The target is a GFA family protein from Sneathiella: MSLSGSCHCGTVKFHLEALPNWLTACNCSICRRLGALWIHSEYQQITLECQPSDTLGYSFGPRNRAFHSCILCGCTTHWEGLTEETETRIAVNGLLLPSAVIEPLKIRRFDGAETCQYLDEA

The starting binder is a nanobody, numbered sequentially along its chain: DVQLVESGGGLVQPGGSLRLSCAASGDTSSIHRMGWYRQAPGKQRELVATIDYSGITYYADSVKGRFTISRDNAKNTVYLQMNSLRPEDTAVYYCNARTWITTNGKPRYWGQGTLVTVSS

A model of the two together, with the target as the first chain:
Amino acid sequence: MSLSGSCHCGTVKFHLEALPNWLTACNCSICRRLGALWIHSEYQQITLECQPSDTLGYSFGPRNRAFHSCILCGCTTHWEGLTEETETRIAVNGLLLPSAVIEPLKIRRFDGAETCQYLDEA
Amino acid sequence: DVQLVESGGGLVQPGGSLRLSCAASGDTSSIHRMGWYRQAPGKQRELVATIDYSGITYYADSVKGRFTISRDNAKNTVYLQMNSLRPEDTAVYYCNARTWITTNGKPRYWGQGTLVTVSS
């Protein structure tokens, strides 16, 4: 079963093979400012439908990830791993899925700022 | 399909410099990230440096401060400026390209490699 999300203007789309069990809200410095609800995945499990010029990329600090936003409408679309250990990893912004699809999903809060653990596990 | 052709390898003395080039041809409009990997004799291939369409770079710790990756999007060419070369930089250097729109895990593309030898 294929599920599709897009930025507001439709320029950047993605396709998932299955719904995730939850959406991740990370509180680290960049993620709290983006407001994204992440679906963590791998390149083999998703399809991005856009051109490289359709997004603006941002990376900082140790440069382990690049965060992407649609160049036209500004929606946060995904991040990708940049290190040798993470180069197959991608996370898409679940808010780009239809609201009816995401409304029933659990949102788990991840403490990326301090402990690198989900807060509902304690 | 994307084809990658490396150039610029050779023999250089320790402390010297080389500049590698990798020109991409074919269906190049989808190339998101290009970079360099290297493989020394008896070792696994390792990531050296990458650069994406927007200019975001990554460098392995072993080359930071000595190597610089750059990209000419109009020519679909990536460059690796290698300064302060050391004997441990001796390896076959492979160009790599990753396309943005992927279906079923495709594709990474690899060049044939160019040999860099650093010795007296």
């Amino acid at each position: 079963m294929s599920l599709s999300g897009s930025c507001h203007c439709g320029t950047v789309k993605f396709h998932l093979e299955a719904l995730p069990n939850w959406l991740t809200a990370c509180n680290c410095s960049i993620c709290r400012r983006l407001g994204a609800l992440w679906i963590h995945s791998e390149y083999q499990q998703i399809t991005l439908e856009c051109q490289p010029s359709d997004t603006l990329g941002y990376s900082f600090g140790p440069r382990n990830r690049a965060f992407h936003s649609c160049i036209l409408c500004g929606c946060t679309t995904h991040w990708e791993g940049l290190t040798e250990e993470t180069e197959t990893r991608i996370a898409v912004n679940g808010l780009l899925l239809p609201s009816a699809v995401i409304e029933p999903l659990k949102i788990r809060r991840f403490d990326g700022a301090e402990t690198c653990q989900y807060l509902d596990e304690a | 399909d994307v084809q990658l052709v490396e150039s610029g390898g050779g023999l250089v003395q320790p402390g010297g410099s080389l500049r590698l080039s990798c020109a991409a041809s074919g269906d190049t409009s989808s190339i998101h990230r290009m970079g360099w990997y290297r493989q020394a004799p008896g070792k696994q291939r390792e990531l050296v440096a990458t650069i994406d369409y927007s200019g975001i770079t990554y460098y392995a710790d072993s080359v930071k401060g000595r190597f610089t990756i750059s990209r000419d999007n109009a020519k679909n060419t990536v460059y690796l400026q290698m300064n302060s070369l050391r004997p441990e930089d001796t390896a076959v250097y492979y160009c790599n390209a990753r396309t943005w729109i992927t279906t079923n895990g495709k594709p990474r593309y690899w060049g044939q490699g160019t040999l860099v030898t650093v010795s007296s």

All structures and binding outcomes here are computed predictions, not measurements.

Does the binder carrying Ser30Gln and Ser54Arg hold the target more tightly or more loosely? Far more loosely, by prediction. In the baseline, Ser30 in CDR1 grazes the target's Gln51 and Pro52, and Ser54 in CDR2 grazes its Thr55 and Gly57. The variant cannot be placed reliably, so crowding by either longer side chain is only a guess.

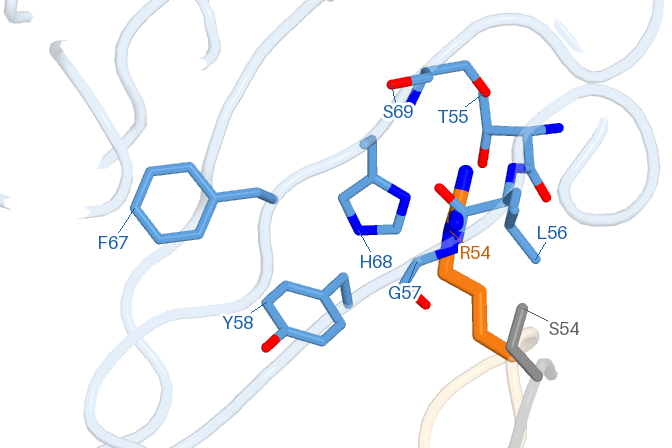
Ser54Arg is laid onto the baseline pose near target Thr55, Gly57 and Tyr58, with the old side chain gray, the new orange and the target blue. Here and below, any dashes link polar atoms that lie close in one sampled model; the text follows the consensus of the predictions, so the two can differ.

What word describes the effect of Arg33Ser, Ile56Thr and Arg108His? Decline, predicted to be steep. Arg33 only brushes the target's Glu80 and Leu82, but Ile56 lies against its Gly57–Ser59 stretch, and Arg108 in CDR3 forms a salt bridge with its Glu87. No dependable pose remains; losing hydrophobic surface and positive charge together may be too much.

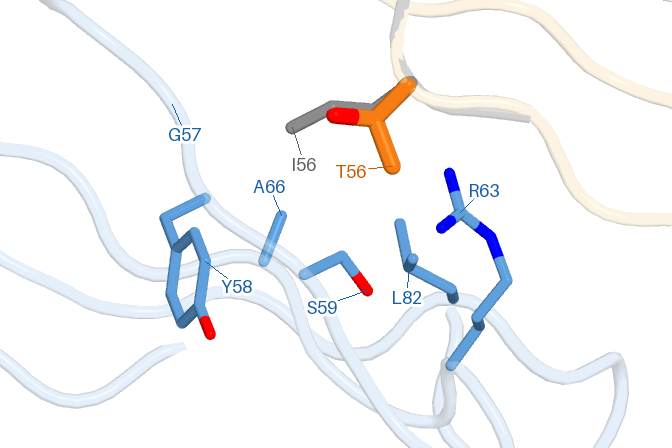
Ile56Thr is laid onto the baseline pose beside target Gly57, Tyr58 and Ser59.

What happens to binding with Arg33Ser, Thr57Ile and Arg98Lys? It likely drops sharply. In the baseline, Thr57 makes a backbone hydrogen bond to the target's Arg63, while Arg98 rests on its Tyr43 and hydrogen-bonds to its Glu87 backbone. Lysine keeps the charge but lacks arginine's flat guanidinium group. With the pose uncertain, no single substitution can be blamed.

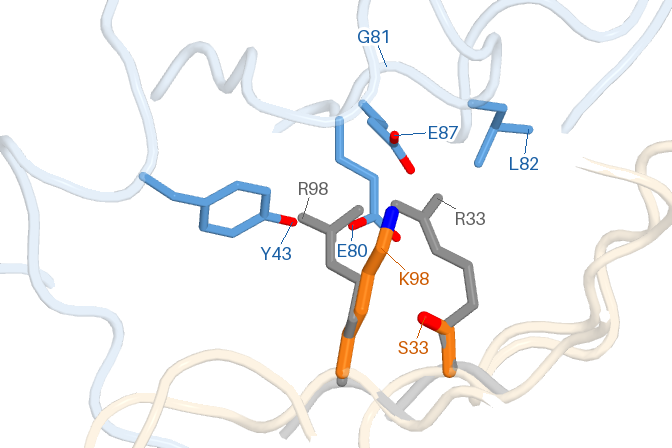
Arg98Lys and Arg33Ser are laid onto the baseline pose near target Tyr43, Glu80 and Glu87.

Do Ser29Gln and Trp100Tyr disrupt association? No, it is predicted to be about unchanged. Gln29 stays as peripheral as the serine. In CDR3, Tyr100 keeps tryptophan's contacts with the target's Leu48 and Cys50–Pro52, and trades packing against its His68 and His78 for a hydrogen bond to His78, apparently an even exchange. The baseline stands.

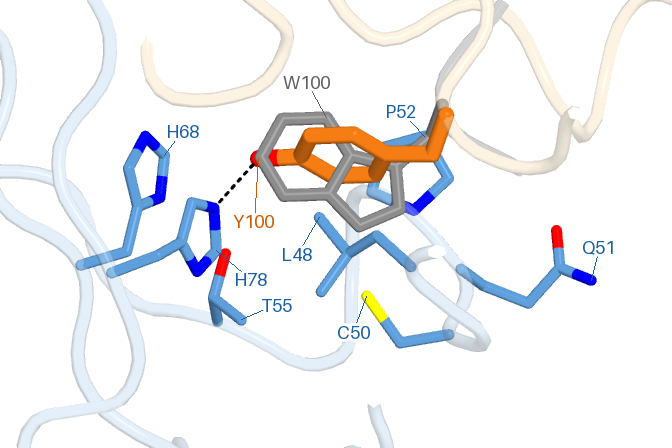
Trp100Tyr is shown among target Leu48, Cys50, Pro52 and His78.

Would you expect Arg98Val and Thr102Ile to destabilise the complex? Yes, severely, according to the model, which finds no convincing pose. Valine cannot reproduce Arg98's side-chain hydrogen bonding, whereas Thr102 only skims the target's Tyr43 and Ile46–Leu48. That makes position 98 the likelier, though unproven, cause.

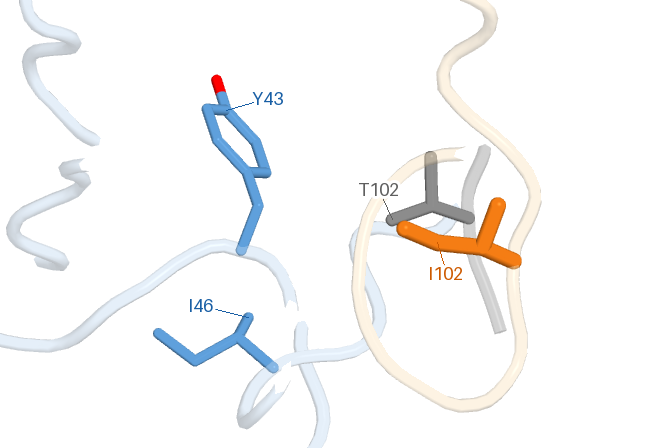
Thr102Ile is shown near target Tyr43 and Ile46.

Does binding rise after Ser30Tyr and Ile31Met? No, predicted binding stays flat. Tyr30 reaches the target's Cys50 and Gln51 and hydrogen-bonds to the latter, while Met31, like isoleucine, hardly meets its Pro52. The added contacts bring no evident benefit, and neither substitution is kept.

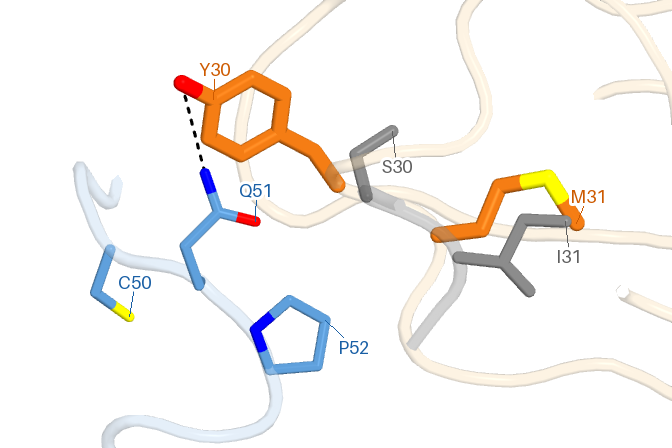
Ser30Tyr and Ile31Met are shown beside target Cys50, Gln51 and Pro52.

Is binding tighter or looser with Thr57Trp, Trp100Tyr and Ile101Arg? Tighter, by prediction, and this variant becomes the baseline. Trp57 keeps the backbone bond to the target's Arg63 and now also lies against that residue, as does the binder's Tyr58; aromatic rings suit arginine's flat, charged end. Tyr100 hydrogen-bonds to the target's His78 and Leu48 backbone, while position 101 stays marginal. Since Tyr100 came earlier without a gain, Trp57 is a plausible contributor, though not isolated.

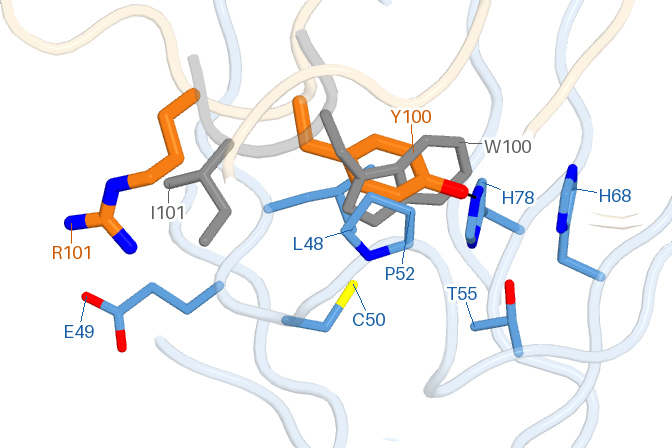
Trp100Tyr and Ile101Arg are shown with target Leu48, Glu49 and His78.

What follows from Trp57Arg and Arg101Tyr? Decline, the model says. Arg57 loses the backbone bond and scarcely reaches the target's Arg63, perhaps because like charges repel. The binder's Tyr58 also leaves Arg63, and Tyr100 loses its bond to the target's His78. Tyr101 settles against the target's Leu48, evidently without compensating.

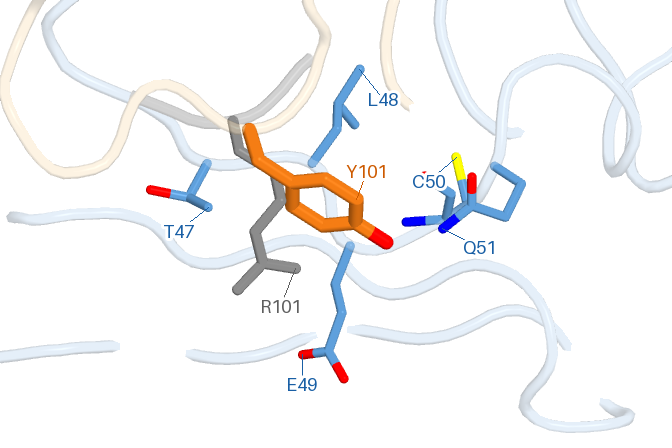
Arg101Tyr is shown beside target Leu48 and Glu49.

What happens to binding with Asp52Leu? It likely goes up, and the substitution joins the baseline. Asp52 in CDR2 holds a negative charge close to the target's Glu80. Leucine removes that charge and nestles against the target's Glu80 and Leu82, while the binder's Arg33 gains a hydrogen bond to the target's Gly81 backbone. This substitution comes alone, so it earns the credit, probably through both relieved repulsion and better packing.

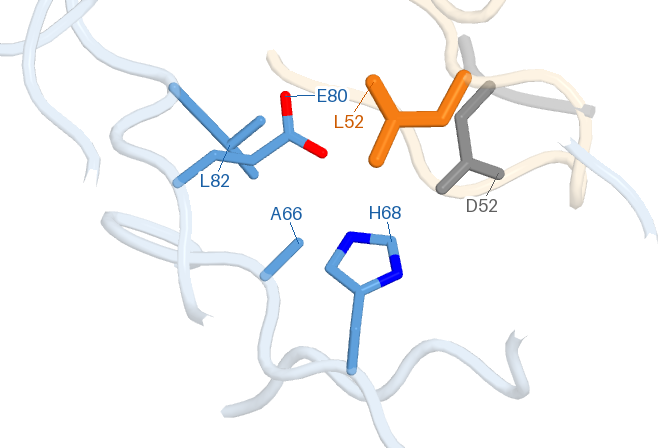
Asp52Leu is shown next to target Glu80 and Leu82.

Do Ser30Leu and His32Lys disrupt association? Yes, badly, in the prediction. Leu30 remains peripheral. His32 touches the target's Pro52 and hydrogen-bonds to its Glu80; Lys32 instead meets its Tyr43 and forms a salt bridge with Glu80. Meanwhile the binder's Leu52 stops packing against Glu80, and its framework Tyr37 against Glu87. The lost fit may outweigh the attractive new charge pair.

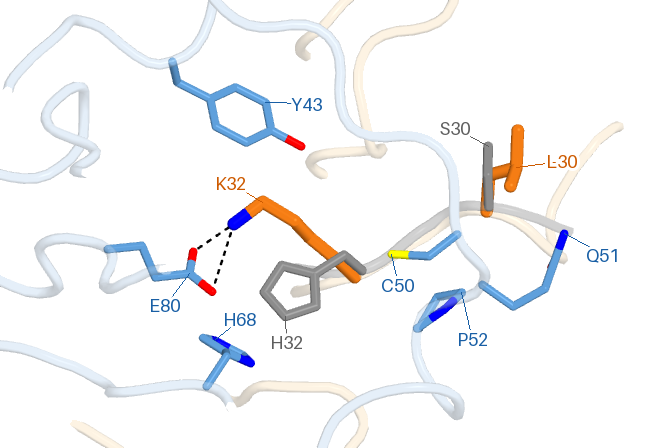
His32Lys and Ser30Leu are shown with target Tyr43, Pro52 and Glu80.

Should His32Ser, Ile56Phe and Arg101Ile destabilise the complex? Yes, the predicted loss is large, with no trustworthy pose. Serine is probably too short to span the target's Pro52 and Glu80, phenylalanine may overfill Ile56's place by its Gly57–Ser59 and Ala66, and isoleucine removes a positive charge beside its Glu49. These effects cannot be separated.

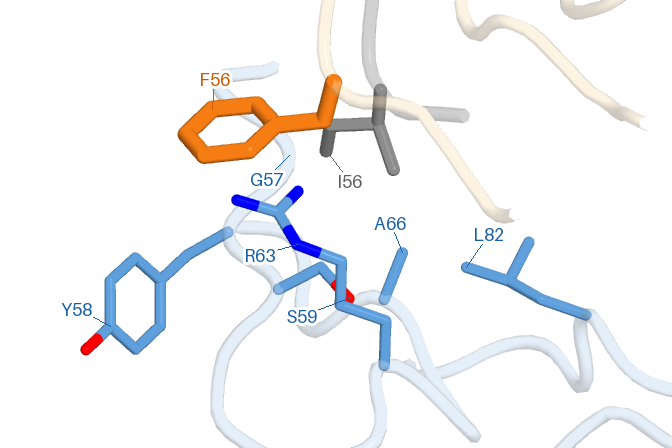
Ile56Phe is shown near target Gly57, Tyr58, Ser59 and Ala66.

Does binding rise after Ser30Val and Arg98Gly? No, it is predicted to fall. Neither new residue keeps a steady hold on the target. The serine contributes little to begin with, so the likelier cost is Arg98's link to the target's Tyr43 and Glu87. The binder's Tyr100 gains contacts with Tyr43 and Glu80 on the target, without restoring the loss.

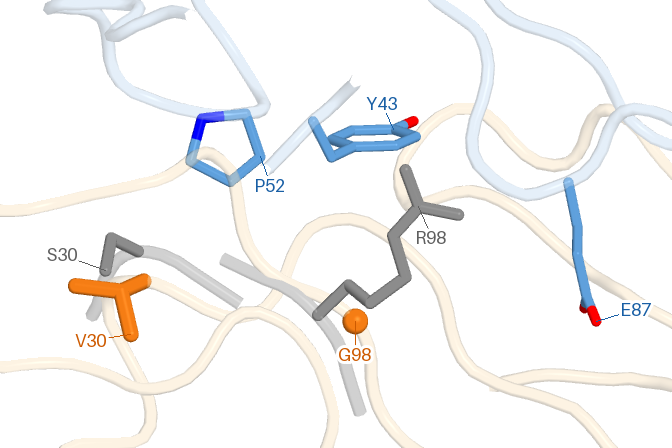
Arg98Gly and Ser30Val are shown with target Tyr43, Pro52 and Glu87.

Do His32Phe and Tyr53Gly tighten or loosen binding? They are predicted to loosen it greatly, leaving the pose unresolved. Phenylalanine cannot make histidine's hydrogen bond to the target's Glu80, and glycine removes the ring covering its Pro52 and Ser53. Either loss could matter.

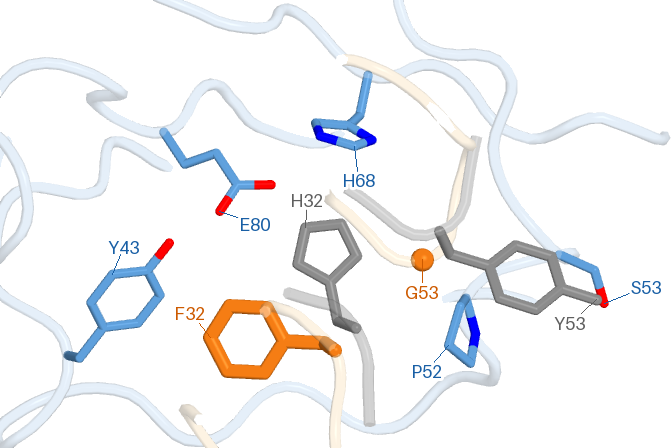
His32Phe and Tyr53Gly are shown near target Pro52, Ser53 and Glu80.

Which word fits Ser30Ile and Ile56Arg? Decline, and a large one in the model, with no credible placement. Arginine puts a long, charged side chain where Ile56 fits against the target's Gly57 and Ala66, near its positive Arg63. Every replacement of Ile56 tried accompanies a large loss, which suggests a particular fit, although none comes alone.

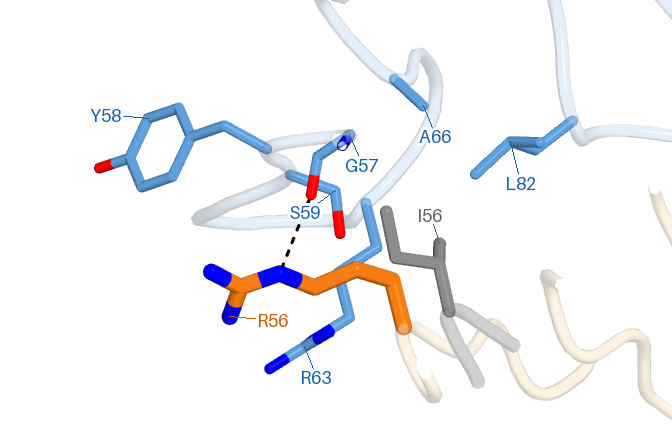
Ile56Arg is shown near target Gly57, Arg63 and Ala66.

What becomes of binding with Leu52His, Arg98Gly and Tyr100Phe? It likely plunges, and the pose is uncertain. Histidine brings polarity beside the target's Leu82, glycine abandons its Tyr43 and Glu87, and phenylalanine lacks the hydroxyl that bonds to its His78. The earlier Gly98 variant suffers less, so the other substitutions probably add to the damage.

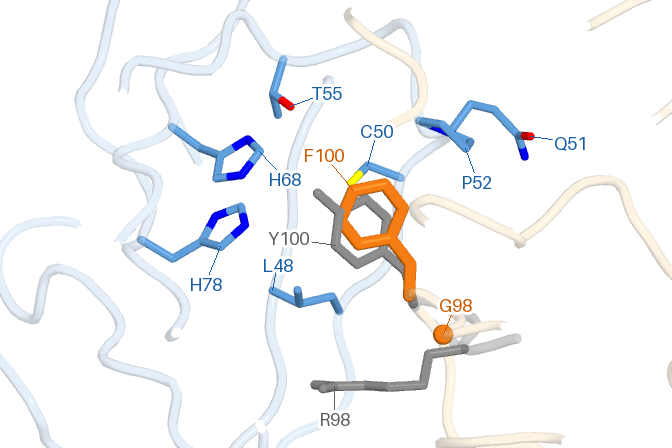
Tyr100Phe and Arg98Gly are shown with target Leu48, Cys50 and His78.

Do Ser30Arg and Ser54Asp disrupt association? No, they are predicted to promote it, and both enter the baseline. The serines make little or no contact, whereas Arg30 hydrogen-bonds to the target's Leu48 backbone and Asp54 to its Gly57 backbone. Arginine is a long-reaching donor and aspartate a compact acceptor, so each may suit an exposed backbone group; their shares of the gain are unknown.

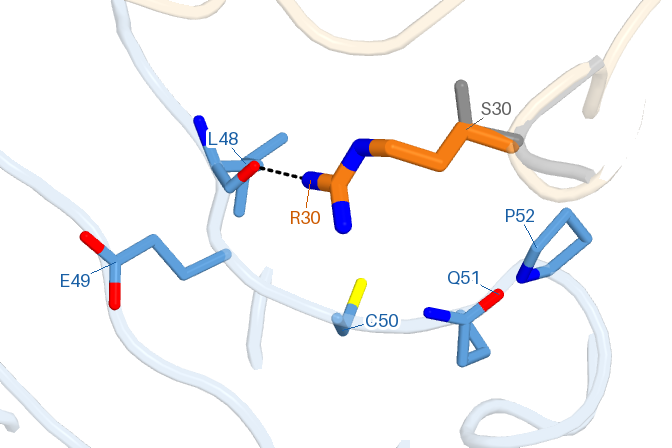
Ser30Arg is shown beside target Leu48, Glu49 and Cys50.

Would you expect His32Tyr to destabilise the complex? No, stability likely stays about the same, and histidine is retained. Tyr32 still touches the target's Pro52 and rests against its Glu80 instead of hydrogen-bonding to it. The binder's Tyr100 gains contact with Pro52 but loses its bond to the target's His78. The histidine's hydrogen bond thus seems dispensable when another ring fills the space.

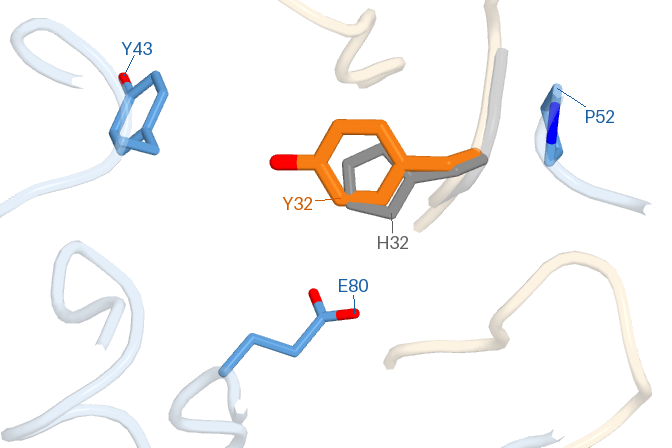
His32Tyr is shown with target Tyr43, Pro52 and Glu80.

Does binding rise after Arg98Leu and Tyr100Ile? No, the prediction is that it falls. Leu98 still meets the target's Tyr43 but loses the bond to its Glu87 backbone; Ile100 keeps its hold on Leu48 and Cys50 but gives up His78. The binder's Arg30 and Arg108 also lose hydrogen bonds. Hydrophobic contact alone appears insufficient here.

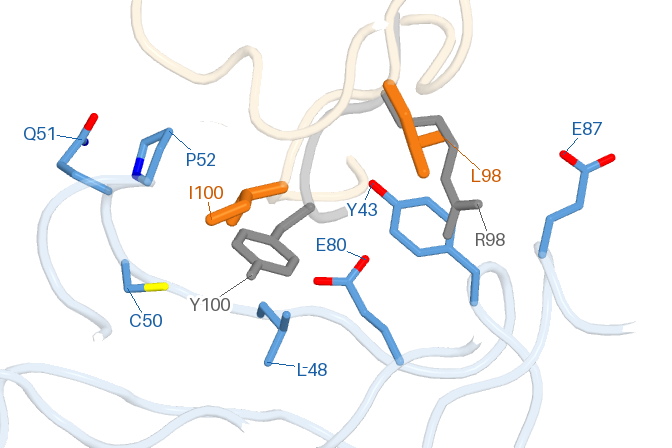
Tyr100Ile and Arg98Leu are shown with target Tyr43, Leu48, Cys50 and Glu87.

The best design therefore carries Ser30Arg, Asp52Leu, Ser54Asp, Thr57Trp, Trp100Tyr and Ile101Arg, and is predicted to bind far better than the start: DVQLVESGGGLVQPGGSLRLSCAASGDTSRIHRMGWYRQAPGKQRELVATILYDGIWYYADSVKGRFTISRDNAKNTVYLQMNSLRPEDTAVYYCNARTYRTTNGKPRYWGQGTLVTVSS

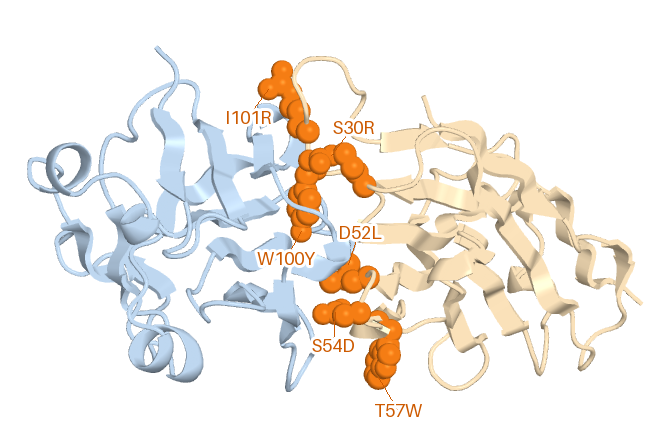
The final complex shows the target in pale blue and the binder in pale orange, with side chains that differ from the start as orange spheres.

So what does this target want? Most clearly, the predictions favor leucine over a negative charge at binder position 52, facing the target's Glu80 and Leu82, with Arg33 pairing with Glu80. They also favor aromatic binder residues: tryptophan at 57 and tyrosine at 58 against the target's Arg63, tyrosine or tryptophan at 100 by its Leu48, Cys50 and His78, and histidine or tyrosine at 32 by its Pro52.

On the binder, Arg98 and Arg108 engage the target's Tyr43 and Glu87, supported at Glu87 by framework Tyr37, while Arg30 and Asp54 bond to the target's backbone. The predictions argue against replacing Arg98 or Ile56, stripping away Tyr53, or placing lysine at 32 or arginine at 54, 56 or 57, though these warnings all rest on combined substitutions.